# Fitting an antibody Fv to a thiamine-binding protein

The target is an MTH1187 family thiamine-binding protein from unclassified Cyanobacteriota.

Target sequence: MPHVLVQVHLVPIGTGSTSVSRYVAAAEKVLRAQAERYGIKHQLHPMSSTLEGDLDAIYAVVRQMQEAMFVEGALRVSTSLRIDDRRDKPPRAMGSKVDSVNAKL

Starting heavy (HC) and light (LC) chains, each numbered sequentially: VH: QVQLVQSGSELKKPGASVRISCKASGYTLTNSLINWVRQAPGQGLEWMGWIQTGTGKPTYAQAFTGRFVFSLDTSVNTAYLQINSLEAGDTAVYYCARSTIEYGYAMAYWGQGTLVTVSS VL: QSALTQPPSASGSPGQSVTISCTGTSSDSLFWFFLSWYQQHPGSAPKLIIYEVNKRPSGVPDRFSGSKSGNTASLTVSGLQAEDEADYYCSSLDNNFRPVFGGGTKLTVL

Backbone model:
């Protein structure tokens, strides 16, 4: 299976509040539990999470992160994924991609 | 402080209905699940389902998709379990229990339980 | 199947340690991450004593501890006291966040 980098952004809708911290916390707990098992590296950012690992595992984890937000009471979840799936070279770590950009500045 | 106070014991005949109340009180925690859990005499705990306090949406375990109805009245902060067409096998203690993400969806707060006895 | 299996009974003398096992067949790490333990005295509602494998709610003595290894979670009660005599249930969440309970273990303090 491809080893990929994924940027994931989940937005809960229909919560009756503009506060999303509880929904993000629920999704983050799912990510932490599943990422450890499947060797998915992850980093939480202010507006998204970056995941690195097996593509099929990441799809499964993102589905469960969505479900966690519905369990918290969201009526709708908008999920965006940006997948970097590069197959002409060995897989790259998240820091390696940033390092490549920095080296060219 | 979160408390769950249930209605009192019920003695019913087969074919009747019963409605158990679970009144919640506490500070403003809005996103939670009120679970219903059955314990037949001398038996273990069996999850029946939950109702989301924010939406009023019930979810039922497979075995409880027929005669069991969960509802919520937010104006009095009370969840209800109605059991229709009671059978002798419905004799049990019924608990309501609150779960939240802070405790990993574990049931941190329990009602005292309501005994329903179904006897011909 | 995917049920949690507990021994039906366990026992120990005051001051000793007792470990209660909770074994399942799930390979899903989400299942094990949400593992919890409940204590139930006769005639009373269950009380949460361990959540997320090894965390204690406020007010639960630190002589109650939880762990897991592979497909087995364990509750350890150290410094066993008479009031620890109760039924103990493990519980977790399936893939749809629905609770499942173990069959329970009756702990007797000798």
């Amino acid at each position: 299976m491809p080893h990929v980098l994924v940027q994931v952004h989940l937005v809960p809708i229909g919560t009756g509040s503009t506060s999303v911290s509880r929904y993000v916390a629920a999704a983050e707990k799912v990510l932490r539990a599943q990422a450890e098992r499947y060797g998915i590296k992850h980093q939480l950012h202010p507006m998204s999470s970056t995941l690195e690992g097996d593509l099929d595992a990441i799809y499964a984890v993102v589905r469960q992160m969505q479900e966690a937000m519905f369990v918290e009471g969201a009526l709708r979840v908008s999920t965006s994924l940006r997948i970097d799936d590069r197959r002409d070279k060995p897989p790259r770590a998240m820091g390696s991609k940033v390092d490549s950009v920095n080296a060219k500045l | 402080q979160v408390q769950l106070v249930q209605s009192g014991s019920e003695l019913k005949k087969p074919g009747a209905s019963v409605r158990i109340s679970c009144k919640a009180s506490g500070y403003t925690l809005t996103n939670s699940l009120i679970n219903w859990v059955r314990q037949a005499p001398g038996q273990g705990l069996e999850w029946m389902g939950w109702i989301q306090t924010g939406t009023g949406k019930p979810t039922y375990a497979q075995a409880f998709t027929g005669r069991f109805v969960f509802s919520l009245d937010t104006s009095v902060n009370t969840a209800y379990l109605q059991i229709n067409s009671l059978e002798a096998g419905d004799t049990a203690v019924y608990y309501c229990a609150r779960s939240t993400i802070e405790y990993g969806y574990a049931m941190a707060y329990w009602g005292q339980g309501t005994l329903v006895t179904v006897s011909s | 199947q995917s049920a949690l299996t507990q021994p039906p009974s366990a026992s120990g003398s005051p001051g000793q340690s007792v470990t209660i096992s909770c074994t399942g067949t799930s390979s899903d790490s989400l299942f094990w991450f949400f593992l919890s333990w409940y204590q139930q005295h006769p005639g009373s509602a269950p009380k949460l004593i361990i959540y997320e494998v090894n965390k204690r709610p406020s007010g639960v003595p630190d002589r109650f501890s939880g762990s897991k290894s592979g497909n087995t979670a364990s509750l350890t009660v150290s410094g066993l006291q008479a009031e620890d005599e109760a039924d103990y249930y493990c519980s977790s969440l399936d893939n749809n966040f629905r609770p499942v309970f173990g069959g329970g273990t009756k702990l007797t303090v000798l």

Every structure and effect on binding here is a computed prediction, presumably reasonable but never measured.

## The light-chain loops and the target helices

Candidate 1 is HC Leu33Phe + LC Asp28Met + LC Leu30Met + LC Phe33Gln, and predicted affinity falls sharply from the start. LC Asp28 hydrogen-bonds to target Gln34, a job methionine does poorly, while LC Leu30 and LC Phe33 cover target Val30 and Ala33. The variant has no reliable placement, so its contacts are unknown.

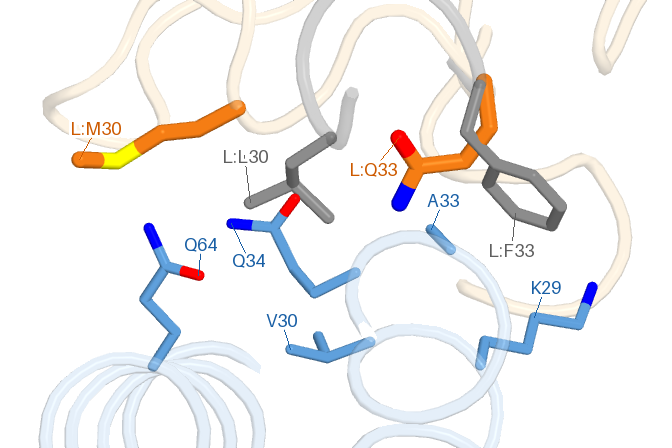
LC Leu30Met and LC Phe33Gln are overlaid on the earlier pose near target Val30, Ala33 and Gln34, with old side chains gray, new ones orange and target residues blue. The close-ups each come from a single predicted structure, whose polar contacts are dashed; the discussion ignores those that don't recur across predictions.

With candidate 2, HC Leu33Gln + LC Ser29Asn + LC Phe97Gly, predicted affinity is essentially unchanged. Glycine removes a ring that lies against target Val30, Glu67, Ala68 and Val71, and the antibody sits differently, with HC Gln33 against target Arg37. The new arrangement may offset the lost packing. The starting sequence remains the working design.

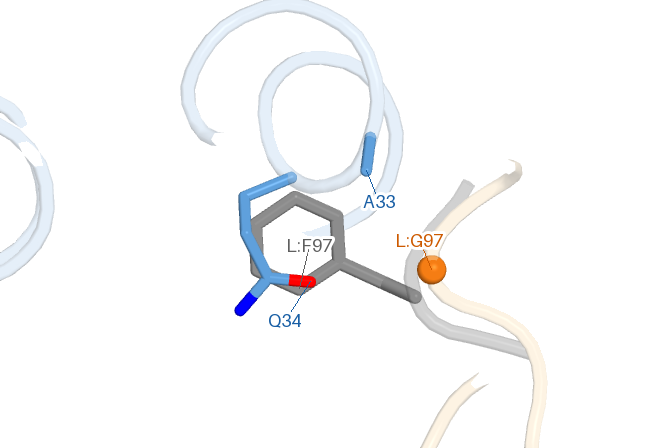
LC Phe97Gly appears near target Ala33 and Gln34, with the old binder overlaid on the new pose.

Candidate 3 carries LC Leu30Gly + LC Phe31Tyr + LC Phe33Leu + LC Asn95Tyr, and the modelled interface improves greatly. As the pose shifts, LC Gly30 makes a backbone hydrogen bond to target Tyr38, and LC Leu33 takes over from LC Leu30 against target Val30 and Gln34. LC Tyr31, at a formerly idle position, meets target Ala60 and bonds through its backbone to Gln64. Where LC Asn95 only grazed target Gln64, tyrosine rests on Ala60 and Arg63.

LC Ser27 and LC Ser29 give up their hydrogen bonds, but the LC Trp32 backbone gains one to target Arg37, and HC Leu33 settles onto target Val71. Glycine plausibly lets the loop reseat while the tyrosines cover more of the helix around target Ala60, though no change is tested alone. All four enter the working design.

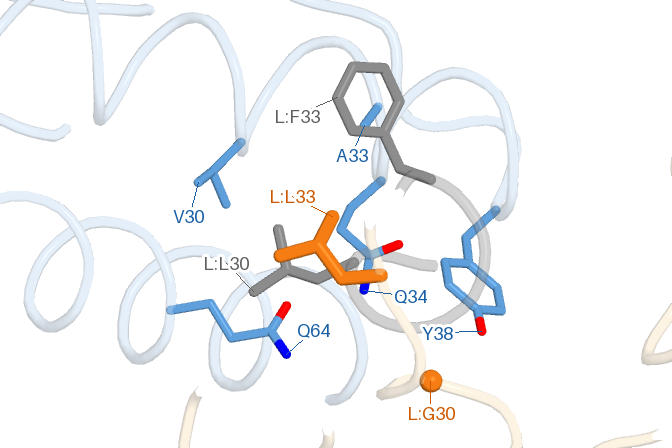
LC Leu30Gly and LC Phe33Leu appear near target Val30, Gln34 and Tyr38, with the old binder overlaid on the new pose.

For candidate 4, HC Leu33Tyr + LC Trp32Tyr + LC Leu33Asn + LC Glu52Trp, predicted affinity falls far below the working design's. No dependable pose emerges. Likely costs include the salt bridge from LC Glu52 to target Lys29 and the nonpolar cover that LC Leu33 gives target Val30.

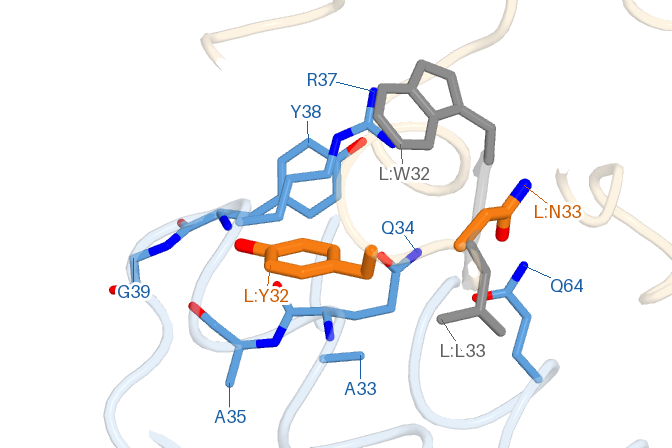
LC Leu33Asn and LC Trp32Tyr are overlaid on the earlier pose near target Gln34, Arg37 and Tyr38.

Candidate 5 combines HC Tyr105Asn + LC Tyr31Phe + LC Phe97Pro, and the modelled interface deteriorates badly. HC residue 105 moves from target Val71 and Glu72 to Gln34 and Tyr38, LC residue 31 from target Ala60 to Lys29, and LC Pro97 lands on target Ala33. Removing two rings from around target Val71 may release the original pose.

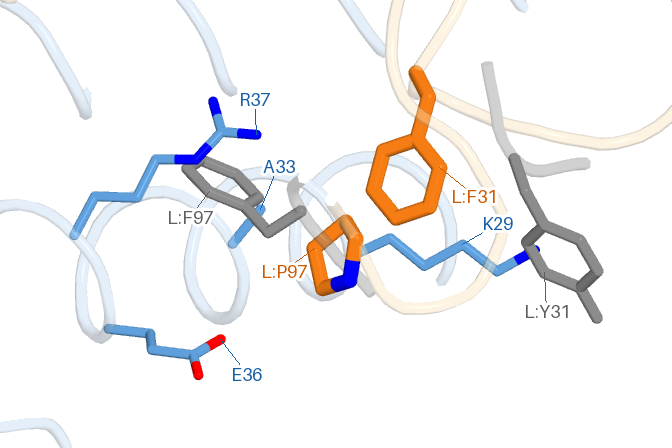
LC Phe97Pro and LC Tyr31Phe appear near target Lys29 and Ala33, with the old binder overlaid on the new pose.

## Around target Val71, Glu72 and Lys29

In candidate 6, HC Thr55Ile + HC Tyr105Phe + HC Met107Ala + LC Tyr95Ser, predicted affinity falls steeply. The pose is uncertain, but phenylalanine lacks the hydroxyl for bonding to target Glu72, and serine offers little surface for target Ala60 and Arg63. HC Met107 has no lasting target contact, so any effect there is probably indirect.

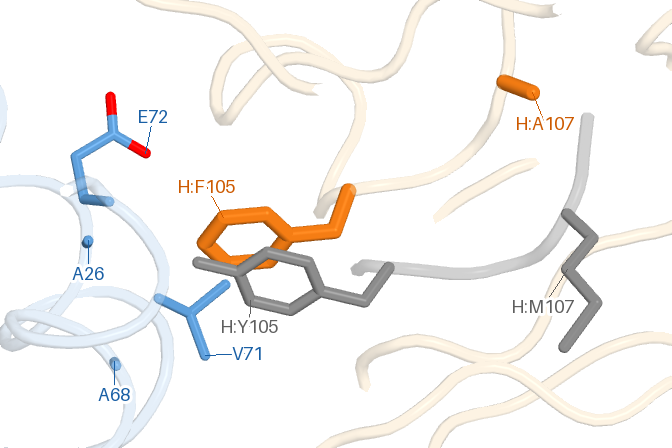
HC Tyr105Phe and HC Met107Ala are shown with target Ala26, Val71 and Glu72.

Candidate 7 is HC Asn31Ile + HC Leu33Asn + HC Tyr105Phe + LC Asn96Thr, and the modelled interface deteriorates severely. HC Phe105 still touches target Val71, but HC Asn33 hardly reaches it. The hydrogen bonds from the replaced residues to target Arg22, Glu72 and Arg63 vanish, as do bonds elsewhere to Arg37. These polar partners appear to matter alongside the packing.

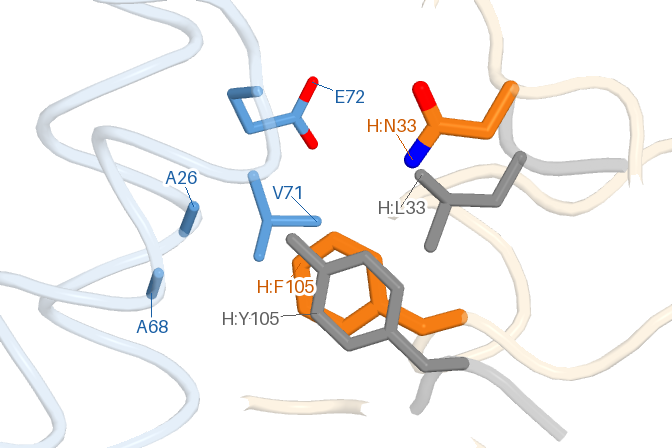
HC Tyr105Phe and HC Leu33Asn are shown with target Ala68, Val71 and Glu72.

HC Asn31Lys + LC Phe34Tyr + LC Glu52Leu make up candidate 8, whose predicted affinity falls sharply. Without a trustworthy pose, chemistry is the only guide. Lysine brings positive charge toward target Arg22, leucine cannot pair with target Lys29, and tyrosine adds a hydroxyl near the nonpolar target Val30 and Ala33.

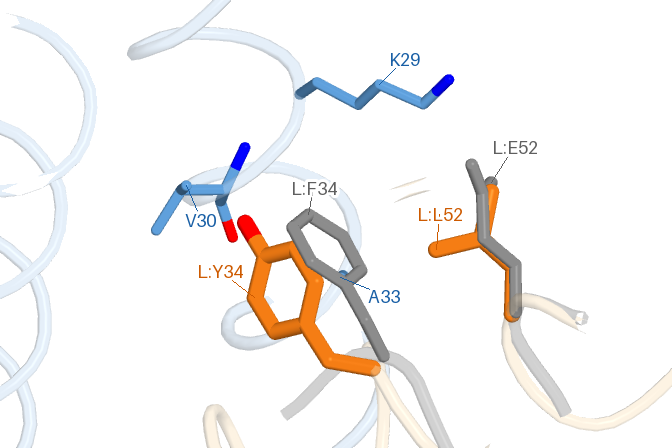
LC Phe34Tyr and LC Glu52Leu are overlaid on the earlier pose near target Lys29, Val30 and Ala33.

Candidate 9, HC Tyr105Val + LC Phe34Pro + LC Asp94Glu, brings a large fall in predicted affinity. Its placement is unresolved. It gives up one ring at target Val71 and Glu72 and another across target Lys29, Val30 and Ala33, and proline may also distort the loop.

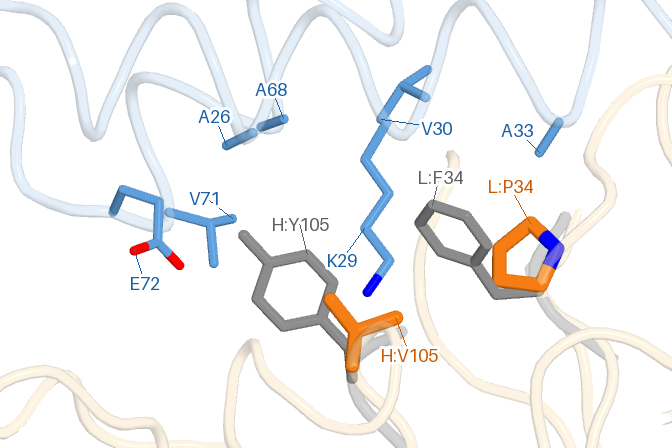
HC Tyr105Val and LC Phe34Pro are overlaid on the earlier pose near target Lys29, Val30, Val71 and Glu72.

With LC Leu33Ala + LC Glu52Ser + LC Tyr95Phe + LC Phe97His in candidate 10, the modelled interface deteriorates greatly. No convincing pose is found. Serine cannot keep the salt bridge to target Lys29, while a small alanine and a polar histidine probably cover target Val30 less well than their predecessors.

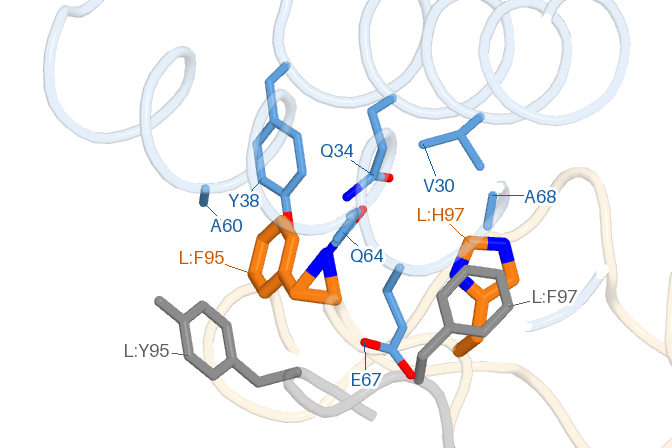
LC Phe97His and LC Tyr95Phe are shown with target Val30, Ala60, Gln64 and Ala68.

## The light-chain loops along target Gln64 and Glu67

Candidate 11 carries HC Thr55Val + LC Ser29Thr + LC Phe97Leu, and predicted affinity rises. LC Leu97 lets go of target Val30 but keeps Gln64, Glu67, Ala68 and Val71, so this patch apparently needs no aromatic ring. Where LC Ser29 only brushed target Tyr38, LC Thr29 makes backbone hydrogen bonds to both Arg37 and Tyr38. HC Val55 stays on target Gly73.

HC Gln52 also comes to rest on target Gly73, losing its bond to the Val71 backbone, and the backbone bond to target Gln64 passes from LC Asp94 to LC Tyr95. The gain may reflect several small adjustments, and all three changes join the working design.

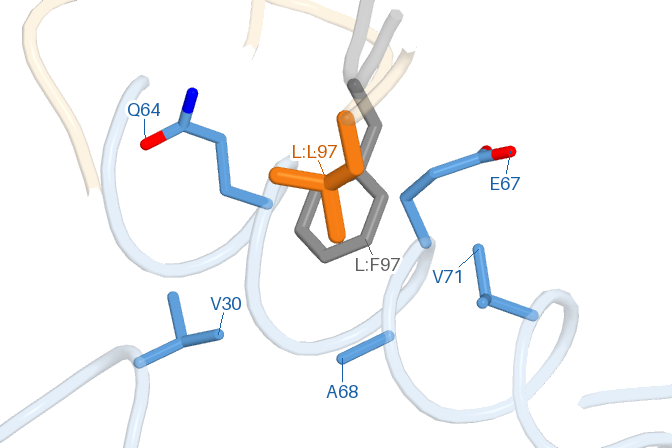
LC Phe97Leu is shown with target Val30, Gln64, Glu67, Ala68 and Val71.

In candidate 12, LC Trp32Asp + LC Phe34Gln + LC Glu52Trp + LC Arg98Lys, predicted affinity falls far below that of the updated working design. The pose is unreliable. Two aromatic residues turn polar and target Lys29 loses its acidic partner, either of which could hurt. Lysine keeps the charge of LC Arg98 but may not reproduce its salt bridge to target Glu67.

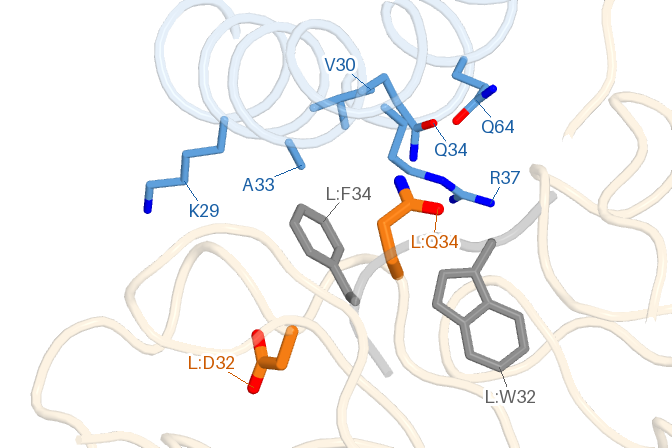
LC Phe34Gln and LC Trp32Asp are shown with target Lys29, Val30, Ala33 and Arg37.

Candidate 13 is LC Gly30His + LC Phe34Tyr + LC Leu97His + LC Arg98Lys, and the modelled interface deteriorates sharply. It too cannot be placed with confidence. One histidine may crowd a loop that skims target Gln34, Arg37 and Tyr38, while the other brings polarity to target Ala68 and Val71.

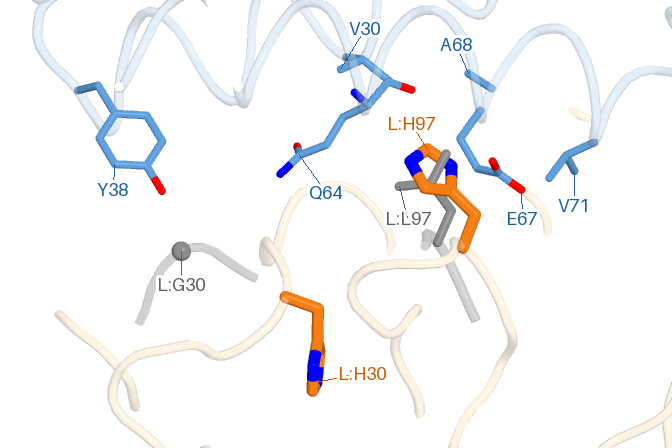
LC Leu97His and LC Gly30His are shown with target Tyr38, Gln64, Ala68 and Val71.

For candidate 14, LC Asp94Ser + LC Tyr95Trp + LC Leu97Pro, predicted affinity falls a long way. LC Trp95 lies on target Gln34 and Gln64 instead of Ala60 and Arg63, and LC Pro97 retains only target Glu67 and Val71. A new salt bridge from LC Lys68 to target Glu36 seems unable to offset the losses, which include the bridge from LC Arg98 to target Glu67.

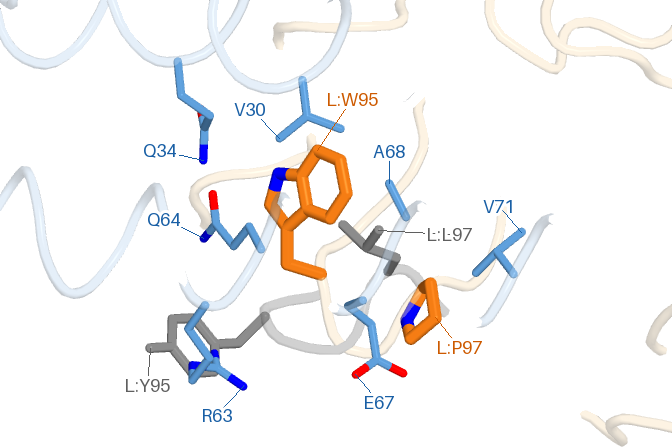
LC Tyr95Trp and LC Leu97Pro are shown with target Gln34, Gln64, Glu67 and Val71.

## Both chains, from target Arg63 to Gly73

Candidate 15 combines HC Leu33Ile + HC Trp50His + HC Glu102Val + LC Tyr95Phe, and predicted affinity falls. HC Ile33, HC Val102 and LC Phe95 preserve the earlier contacts, but HC His50 loses the tryptophan's hold on target Val71. That is a plausible cause, although HC Val55 also leaves target Gly73 and the salt bridge to target Glu67 breaks.

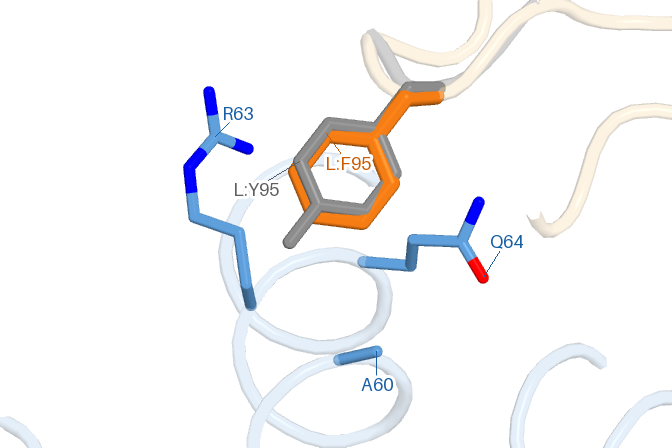
LC Tyr95Phe is shown with target Ala60, Arg63 and Gln64.

With candidate 16, HC Tyr105Thr + LC Leu33Lys + LC Asp94Leu + LC Asn96Asp, the modelled interface deteriorates severely. Threonine is probably too short to span target Val71 and Glu72, and lysine puts a charge where leucine rests on target Gln34. Aspartate might suit target Arg63, the partner of LC Asn96, but there is no credible pose to check.

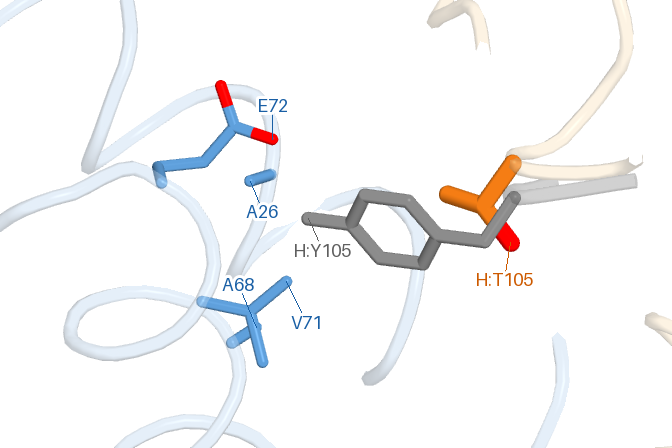
HC Tyr105Thr is overlaid on the earlier pose near target Val71 and Glu72.

Candidate 17 is HC Val55Thr + LC Gly30Ile + LC Asn96Trp, and predicted affinity falls steeply. HC Thr55 touches target Leu75 as well as Gly73, while LC Ile30 merely grazes target Arg37. LC Trp96 leans on target Arg63 without the asparagine's hydrogen bond. The added bulk may displace neighbours, since LC Tyr95 loses target Ala60 and LC Arg98 its bridge to target Glu67.

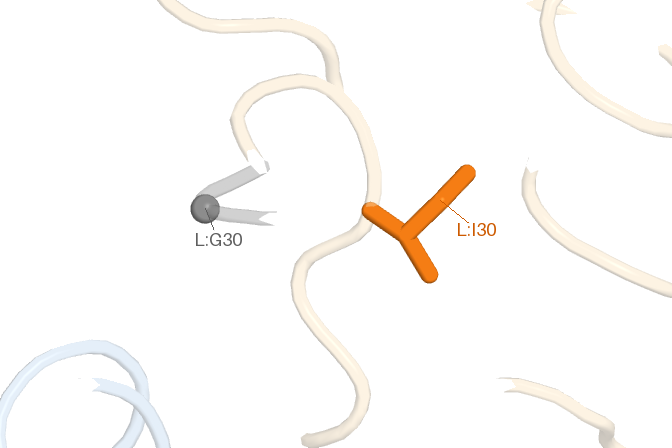
LC Gly30Ile appears with the old binder overlaid on the new pose and no target residue near enough to draw.

In candidate 18, HC Gln52His + HC Glu102Asp + LC Tyr95Ile + LC Leu97Phe, the modelled interface deteriorates. HC His52 adds hydrogen bonds to the target backbone at Val71 and Gly73, and LC Phe97 regains target Val30. However, HC Asp102 loses the backbone bond to target Lys29, LC Ile95 holds only target Ala60, and the salt bridge to target Glu67 breaks again. These losses appear to outweigh the gains.

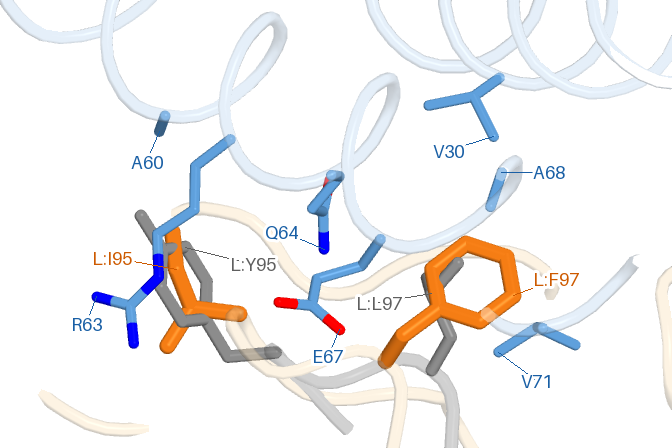
LC Leu97Phe and LC Tyr95Ile are shown with target Val30, Ala60, Arg63 and Glu67.

## The whole interface

The best design is candidate 11, whose predicted affinity is far above the start's and whose pose is confidently modelled. It carries HC Thr55Val + LC Ser29Thr + LC Leu30Gly + LC Phe31Tyr + LC Phe33Leu + LC Asn95Tyr + LC Phe97Leu.

Final sequences: VH: QVQLVQSGSELKKPGASVRISCKASGYTLTNSLINWVRQAPGQGLEWMGWIQTGVGKPTYAQAFTGRFVFSLDTSVNTAYLQINSLEAGDTAVYYCARSTIEYGYAMAYWGQGTLVTVSS VL: QSALTQPPSASGSPGQSVTISCTGTSSDTGYWLFLSWYQQHPGSAPKLIIYEVNKRPSGVPDRFSGSKSGNTASLTVSGLQAEDEADYYCSSLDYNLRPVFGGGTKLTVL

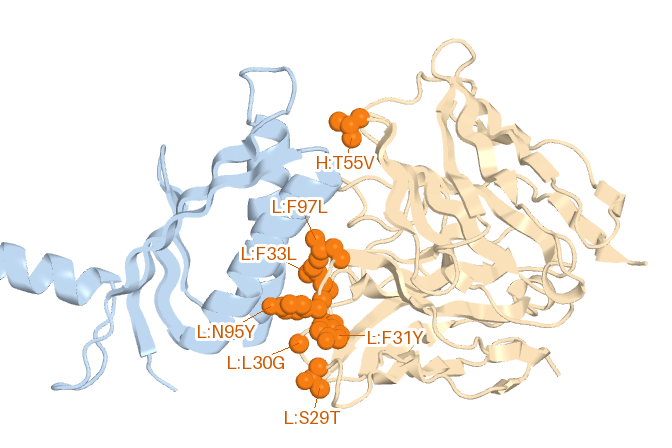
The whole final complex shows the target in pale blue, the binder in pale orange and the side chains that differ from the start as orange spheres.

Because the changes come in groups, each position's preference is an inference. The predictions favor nonpolar cover for target Val71 from HC Leu33, HC Trp50, LC Leu97 and HC Tyr105, which also hydrogen-bonds to target Glu72, with HC Val55 nearby on target Gly73. They favor an aromatic LC Tyr95 over target Ala60 and Arg63, and hydrophobic LC Leu33 and LC Phe34 along the target helix from Lys29 to Gln34. Glycine suits LC position 30, in a loop whose backbone bonds to target Arg37 and Tyr38.

Around this packing, the predictions favor matched polar partners: LC Glu52 with target Lys29, LC Arg98 with target Glu67, HC Asn31 with target Arg22, and LC Asn96 with target Arg63. They disfavor bulk at LC 30, proline or histidine at LC 97, and replacing HC Tyr105, LC Phe34 or LC Glu52. They also disfavor gaining a local contact at the expense of the salt bridge to target Glu67, which can break even when LC Arg98 itself is unchanged.